# Substitutions in a minibinder against a Pseudomonas cupin superfamily protein

Target sequence: MLHSIKQGITLDELELSGTLEDIGVEMLDGDNAMFALTTFATEDESVSAGYFGVRRSRFRLPYTFHEQAVVTLGEVKITNEATGETAHYKAGDAFFVASGTATLWEVVSDCFTKHYLAVD

Starting binder sequence: MEEEFLDRVDARLTEHGWKEMAKKAVKRAQRNIYRIALKQLKEGAFTMSKEEFVELFEKFFPGIDTGKISKLLDELYEILKEMMKKEEEKAQ

Predicted structure:
């Protein structure tokens, strides 16, 4: 299969998929609604890809999987809590997080979407 | 048999009303636990207690309140035990 990643995809184009706490996130501030749309997954889901979206918020996400993502809408600051280093990503930027990384997410736009590849 | 285990876990999570992203997180944790259990079995016997099962779940799914899902975890532990019996029989 071939999937063209859509820049500018909005939360309205994704499905409300519960809350960030449902996947182990610690909310610090803001809206906890989680939006998602799976674009690919292996049968055992050890490799999966999809869109993920949230509103303005601050939360801790301890990664237990490897993830590469491209931002498709909005802006986020992501801090590696082990090093204290913060990176700022906007639509069109990409990032990678290795499993075992403790992160602080600060979504600084009203809406944020990304397309991810997750590998267990 | 890992895939059969995860299919059974998925079905049970669906019965409890869990949505796709949360199910994925649970299944990731359960896959890791299955592999640990299988290693125990291959090294002698499946010895994982319910307490160890919950501790491993908390390790592989940090941030989840296991007290709130205690009944679900009981059910998932029973599935794991059944699967380890199947793995042992297949190895003979």
């Amino acid at each position: 299969m071939l999937h063209s990643i859509k820049q500018g995809i909005t939360l309205d184009e994704l499905e409300l998929s519960g809350t960030l706490e449902d996947i182990g996130v610690e909310m610090l501030d803001g809206d906890n609604a989680m939006f998602a749309l799976t674009t690919f997954a292996t049968e055992d889901e050890s490799v999966s890809a999809g869109y993920f979206g949230v509103r303005r918020s601050r939360f801790r996400l301890p990664y237990t999987f490897h993830e590469q993502a491209v931002v498709t809408l909005g802006e986020v600051k992501i801090t590696n809590e082990a090093t204290g280093e913060t990176a700022h990503y906007k639509a069109g930027d990409a990032f990678f997080v290795a499993s075992g990384t403790a992160t602080l997410w600060e979504v600084v736009s009203d809406c944020f979407t990304k397309h991810y590849l997750a590998v267990d | 048999m890992e895939e059969e285990f995860l299919d059974r876990v998925d079905a049970r999570l669906t019965e409890h009303g869990w949505k796709e992203m949360a199910k994925k997180a649970v299944k990731r944790a359960q896959r890791n636990i299955y592999r640990i259990a299988l290693k125990q079995l291959k090294e002698g016997a499946f010895t994982m207690s319910k307490e160890e099962f919950v501790e491993l779940f908390e390790k592989f799914f940090p941030g989840i309140d296991t007290g709130k899902i205690s009944k679900l975890l009981d059910e998932l532990y029973e599935i794991l035990k059944e699967m380890m019996k199947k793995e042992e029989e297949k190895a003979q």

The target was a cupin superfamily protein from Pseudomonas, or possibly one domain of it, and the binder was a helical miniprotein of 92 residues. On the target, the site combined acidic loop residues (E43, D44, E45 and D120), a helical stretch containing D22 and I23, strand residues such as M34, A36, S48 and Y116, and a loop carrying T64 and F65. The binder presented mainly helix 2 to this surface, with further contacts from helix 1 and the loops.

All structures and outcomes here reflect a computational model's view of the interface, and none was measured in a laboratory.

## Step 1: R31->V + F60->M + F61->K

In the starting binder, R31 on helix 2 formed a salt bridge with target D120, hydrogen-bonded to the backbone of D44 and rested against S46. Binder F60 on helix 3 grazed target T64, and F61 in the following loop lay against target I23 and G24.

In the prediction, the combination appeared strongly detrimental to binding and was dropped. The variant could not be placed reliably on the target. Losing the salt bridge or putting a charge beside target I23 could have been responsible, but the effects were not separated.

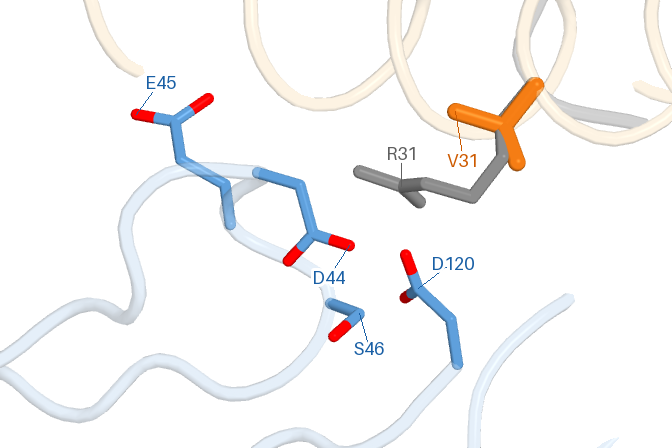
R31->V laid onto the earlier design's pose, with the old side chain in gray, the new one in orange and target D44, E45, S46 and D120 in blue. Each close-up shows one of several predicted models, with close polar atoms joined by dashes; the text follows the consensus of the predictions, so the two can differ.

## Step 2: K19->N

Binder K19, in the loop before helix 2, rested against target S17. Model output for K19->N indicated improved binding, and the substitution was carried forward.

N19 formed a hydrogen bond to target D22. Its short amide probably supplied a polar contact with less flexibility to give up than the long lysine chain had.

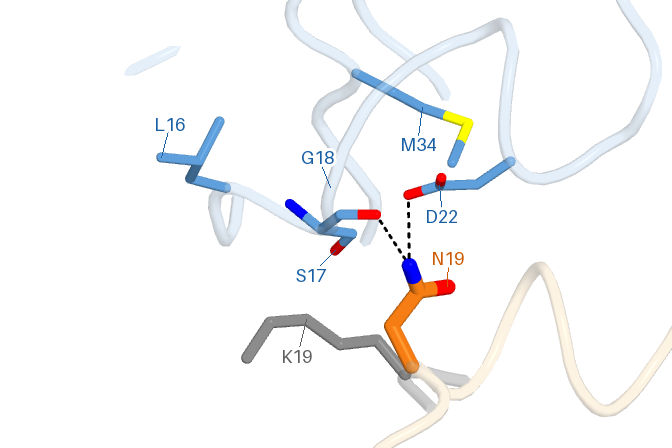
K19->N with target S17, G18 and D22.

## Step 3: R31->T

Binder R31 now formed salt bridges with target D44 and D120, alongside its contacts with the D44 backbone and S46. Modeling suggested that, upon R31->T, the binder lost much of its affinity, so arginine stayed.

No dependable binding arrangement emerged. Threonine is short and uncharged, and presumably could neither reach nor complement the acidic groups that arginine had linked.

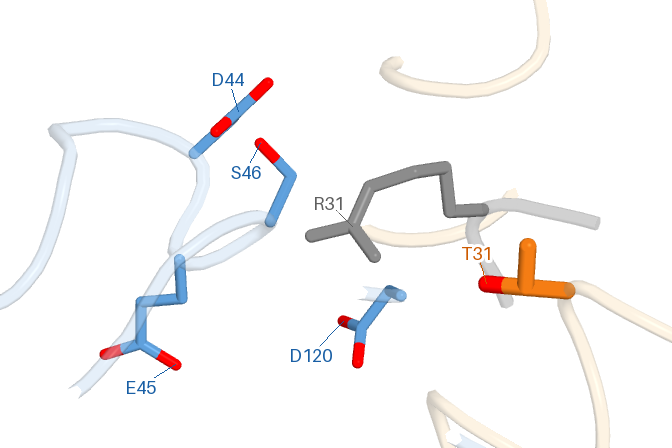
R31->T with target D44, E45, S46 and D120.

## Step 4: R28->Y + R31->L + F60->L

Binder R28 on helix 2 lay against target T64 and F65 and formed a salt bridge with D120. Binder R31 engaged target D44, S46 and D120, while binder F60 brushed T64.

When these substitutions were introduced into the best design so far, predicted binding was greatly weakened, and none was kept. The binder's position became too uncertain to assign contacts. Removing both arginines from target D120 was a plausible cause, although no single substitution could be blamed.

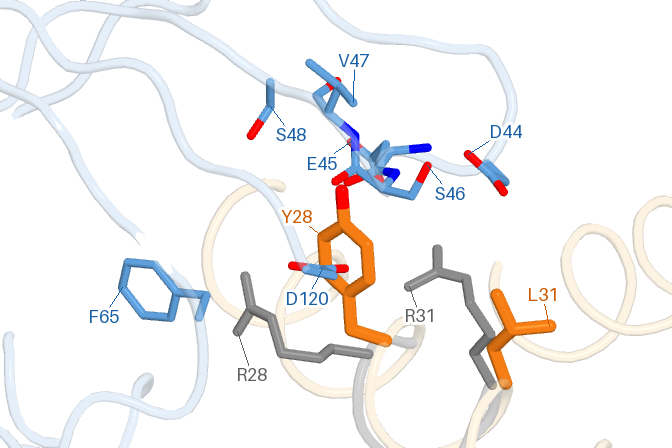
R28->Y + R31->L laid onto the earlier design's pose, with target D44, S46, F65 and D120.

## Step 5: E3->L

Binder E3 on helix 1 held its negative charge close to that of target E43. With E3->L in place, the binder was predicted to outbind the best design so far by a wide margin, and the substitution was adopted.

L3 settled against target E43 and D44. The gain likely came from relieving charge repulsion while offering a nonpolar surface to the carbon portions of those residues.

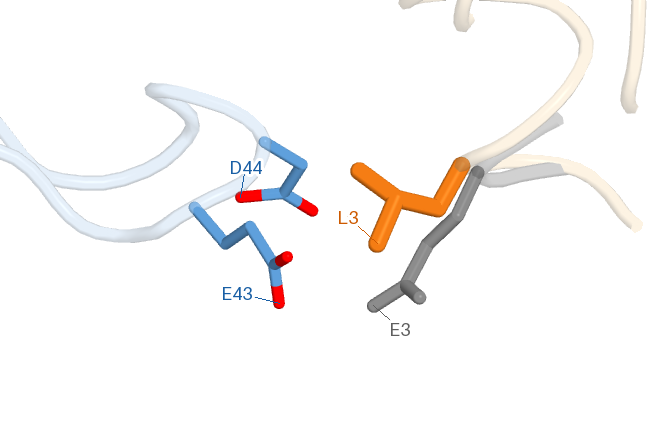
E3->L with target E43 and D44.

## Step 6: A25->F

Binder A25 on helix 2 had no consistent contact with the target. A25->F appeared inconsequential for predicted binding and was not retained at this step.

F25 reached target I23 and F65, while binder R28 lost its contact with target T64 and binder D10 no longer sat near the like charge of target E45. The new hydrophobic contact may have been offset by the rearrangement around it.

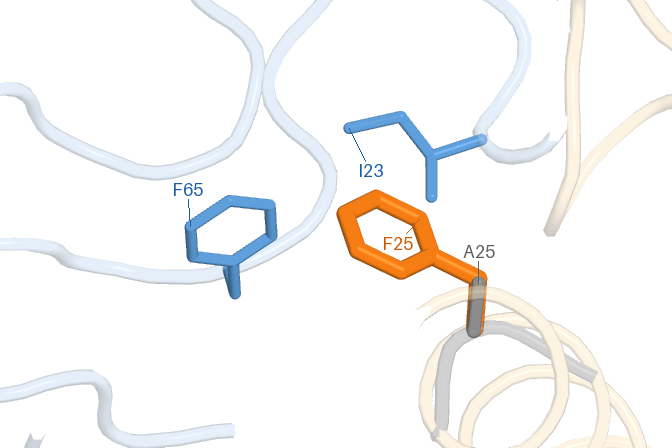
A25->F with target I23 and F65.

## Step 7: R31->Y

Binder R31 still paired with target D44 and D120, hydrogen-bonded to the D44 backbone and touched S46. Model output for R31->Y showed severely impaired binding, and the substitution was discarded.

The complex could not be predicted with confidence. Tyrosine is large and can donate a hydrogen bond, so the result suggested that these properties were insufficient without arginine's charge and flexible reach.

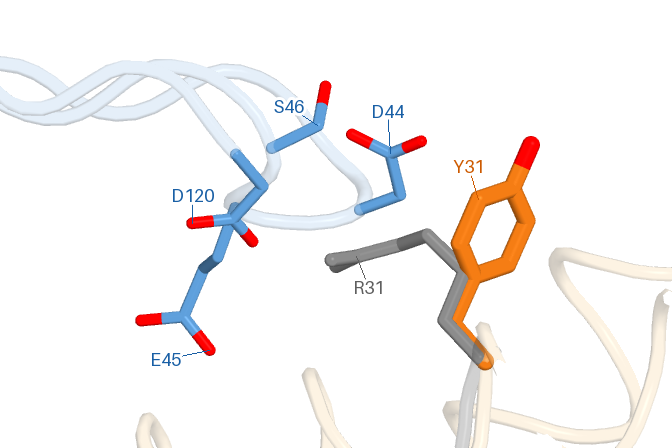
R31->Y laid onto the earlier design's pose, with target D44, E45, S46 and D120.

## Step 8: L6->M + K24->Q + F60->L

Binder K24 on helix 2 hydrogen-bonded to target S48 and Y116 and lay along E45. Binder L6 on helix 1 and F60 made only glancing contact with target D44 and T64, respectively.

Modeling suggested that, upon these substitutions, the binder lost a great deal of affinity, and the set was rejected. M6 had no persistent contact, Q24 merely skimmed target T38, E45 and S48, and L60 still grazed T64. Binder R28 also lost contact with target T64. The missing hydrogen bonds were the most visible change, but the loss could not be assigned to one position.

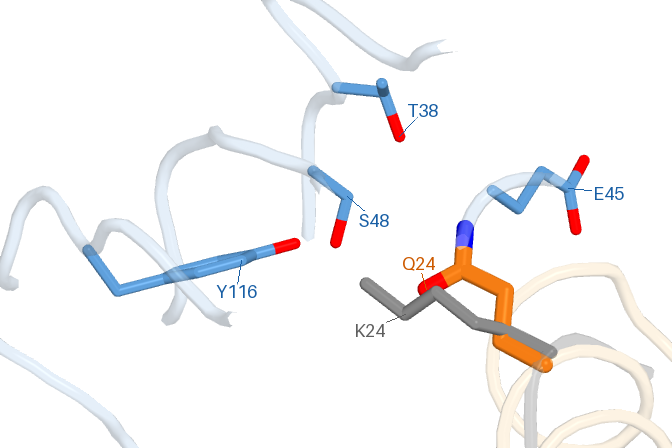
K24->Q with target T38, E45, S48 and Y116.

## Step 9: E2->L + A25->F + V26->A

Binder E2 on helix 1 sat near the like charge of target D44. Neither A25 nor V26 on helix 2 touched the target consistently.

When the three substitutions were introduced into the best design so far, predicted binding improved, and all were carried forward. L2 lightly touched target D44, F25 lay against target I23 and F65, and A26 made no lasting contact. Binder R31 gained contact with target E45, including a hydrogen bond to its backbone, and the backbone of binder F60 hydrogen-bonded to target T64. Binder N19 lost its contacts with target S17, and binder D10 was no longer close to E45.

Since A25->F alone had been neutral, the gain probably involved another substitution. Relief of repulsion at position 2 was a reasonable candidate, but it was not isolated.

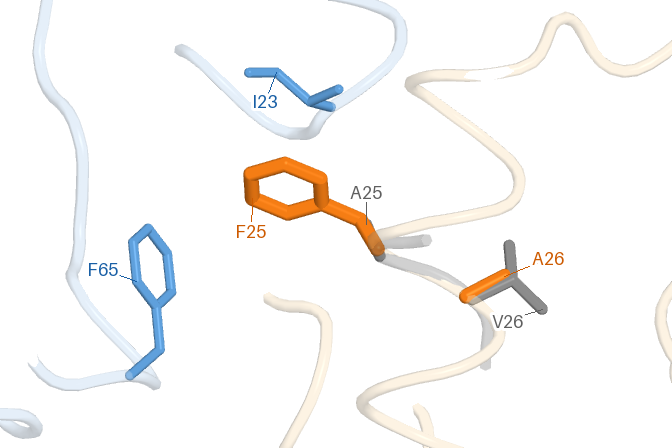
A25->F + V26->A with target I23 and F65.

## Step 10: F25->L

The ring of binder F25 touched both I23 and F65 of the target. With F25->L in place, the binder was predicted to fall far short of the best design so far, and phenylalanine stayed.

L25 kept the I23 contact but lost F65. Binder K24 also lost its hydrogen bond to target S48 and binder R31 its packing against E45, although binder R28 gained packing against D120. A ring may have helped seat helix 2 in this design. Lost contact alone did not explain the large drop, since alanine had matched phenylalanine in an earlier background.

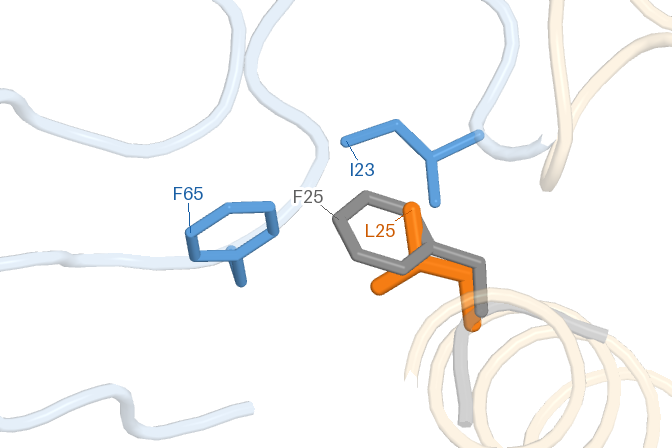
F25->L with target I23 and F65.

## Step 11: K24->R

Binder K24 donated hydrogen bonds to target S48 and Y116. K24->R appeared to make little difference to predicted binding, and lysine was kept.

R24 hydrogen-bonded to target T38 and Y116, rested against S48 and formed a salt bridge with E45, while binder R31 lost its packing against E45. The added polar contacts may only have repaid the cost of ordering the side chain and removing its water.

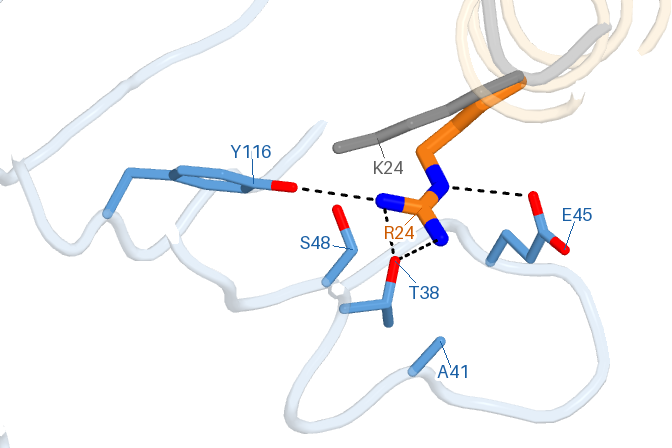
K24->R with target T38, E45, S48 and Y116.

## Step 12: R28->F

Binder R28 lay against target F65 and formed a salt bridge with D120. Model output for R28->F indicated impaired binding, so the substitution was not kept.

F28 touched target T64, F65 and D120, but the salt bridge was gone, and binder I64 lost contact with target G24. Aromatic packing was apparently a poor exchange for a positive charge beside D120.

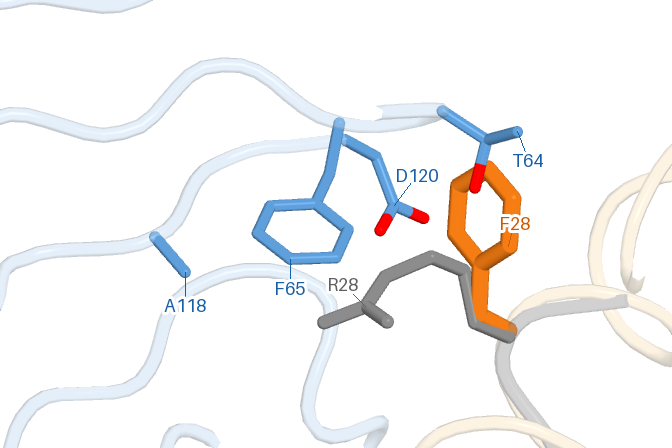
R28->F with target T64, F65, A118 and D120.

## Step 13: K24->M

This substitution removed the amine through which binder K24 bonded to target S48 and Y116. Modeling suggested that, upon K24->M, the binder retained its affinity, and the best design so far stood.

M24 made only faint contact with target E45, S48 and Y116. The lysine's hydrogen bonds therefore seemed to contribute little net benefit.

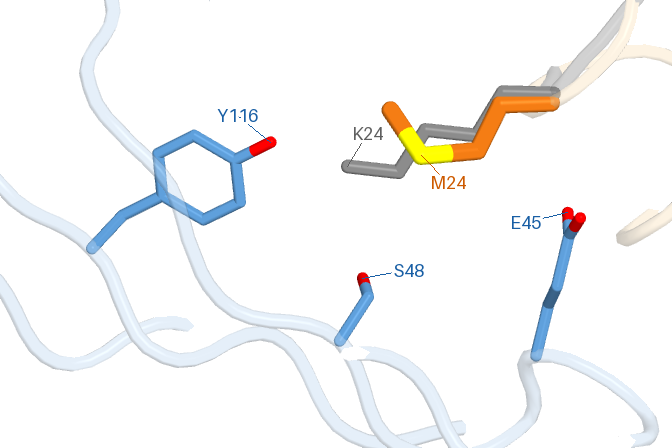
K24->M with target E45, S48 and Y116.

## Step 14: F25->W

Binder F25, against target I23 and F65, was given a larger ring system. When F25->W was introduced into the best design so far, predicted binding was essentially unchanged, and the substitution was not adopted.

W25 kept both partners, while binder I64 lost contact with target G24. The site seemed to accommodate the extra bulk without rewarding it.

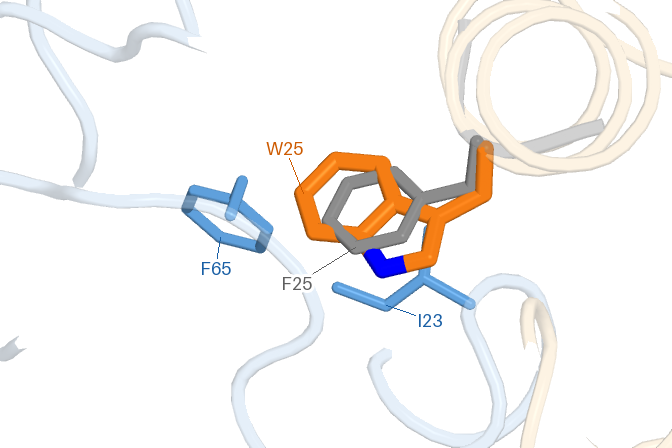
F25->W with target I23 and F65.

## Step 15: K24->Q

Binder K24, the partner of target S48 and Y116, was changed to glutamine, this time alone. With K24->Q in place, the binder was predicted to match the best design so far, and lysine remained.

Q24 hydrogen-bonded to target T38, and binder N19 regained its contacts with target S17. The loss in step 8 thus probably depended on the accompanying substitutions or on the earlier background.

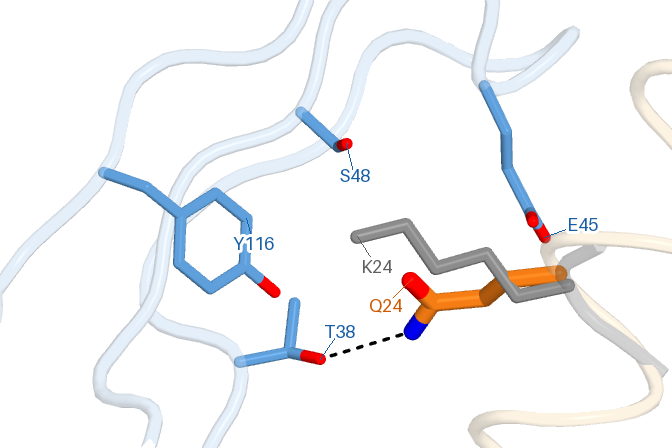
K24->Q with target T38, E45, S48 and Y116.

## Step 16: F25->Y

This substitution added a hydroxyl to binder F25, whose ring met target I23 and F65. F25->Y appeared inconsequential for predicted binding and was not carried forward.

Y25 touched the same residues, which suggested that the ring supplied the useful contact and the hydroxyl added little.

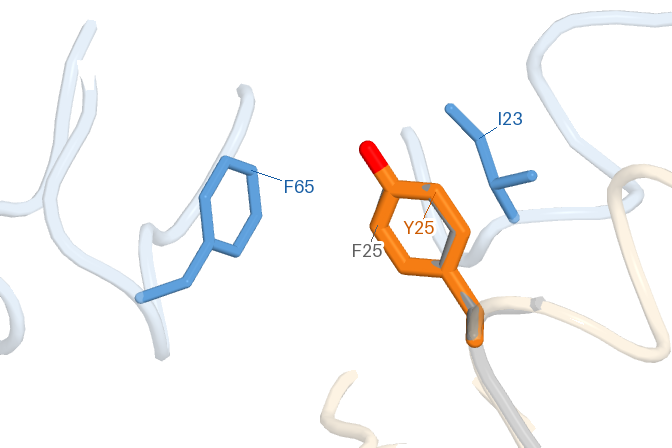
F25->Y with target I23 and F65.

## Step 17: P62->H

Binder P62, in the loop after helix 3, rested against the target's own P62 and T64. Model output for P62->H showed weaker binding, and proline was retained.

H62 still touched target P62 but lost T64, and binder I64 lost contact with target G24. Proline's rigid ring may have held the loop in a shape that supported these contacts.

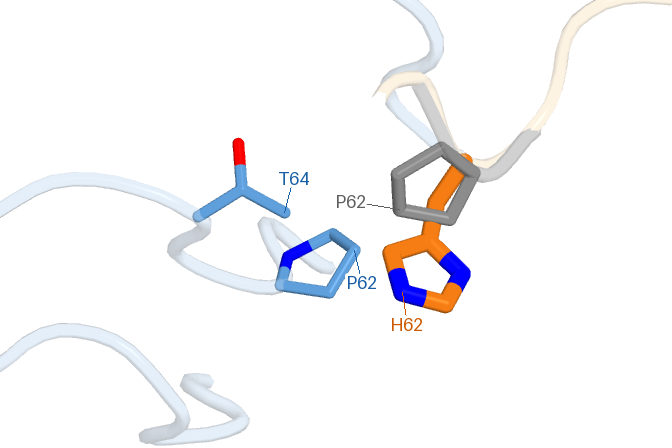
Binder P62->H with target P62 and T64.

## The final design: E2->L + E3->L + K19->N + A25->F + V26->A

The best design overall was the one from step 9. It was predicted to bind far better than the starting design, and its interface was modeled with confidence.

Final binder sequence: MLLEFLDRVDARLTEHGWNEMAKKFAKRAQRNIYRIALKQLKEGAFTMSKEEFVELFEKFFPGIDTGKISKLLDELYEILKEMMKKEEEKAQ

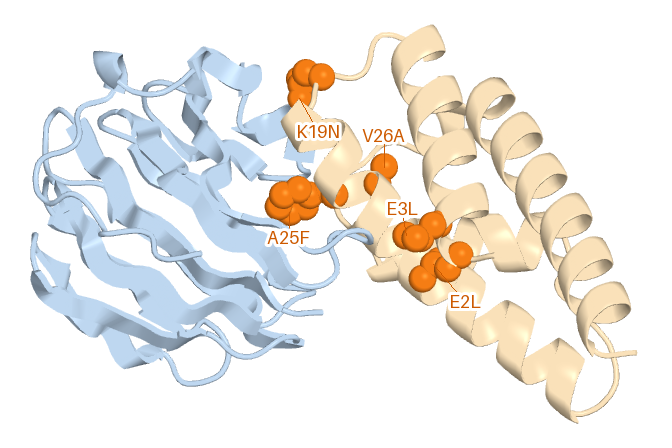
The final complex, with the target in pale blue, the binder in pale orange and the side chains that differ from the start as orange spheres.

## What this target wants from a binder

The predictions favored arginine at binder positions 28 and 31, facing target D120 and, for R31, the loop from D44 to S46. Every variant lacking R31 fared far worse, and phenylalanine at 28 was also unfavorable. On helix 1, the predictions favored keeping acidic side chains away from target E43 and D44. Leucine at 3 gave a large computed gain, while leucine at 2 was supported only as part of a combination.

Elsewhere, the predictions favored asparagine at binder position 19 to hydrogen-bond with target D22, and proline at 62 against target P62 and T64. At position 25, facing target I23 and F65, phenylalanine, tyrosine and tryptophan served about equally in the final background, and leucine was the residue to avoid. Position 24 was permissive, accepting lysine, arginine, methionine or glutamine. Binder M21, against target M34 and A36, and binder F61, against target I23, supplied further hydrophobic contact, although neither was tested alone.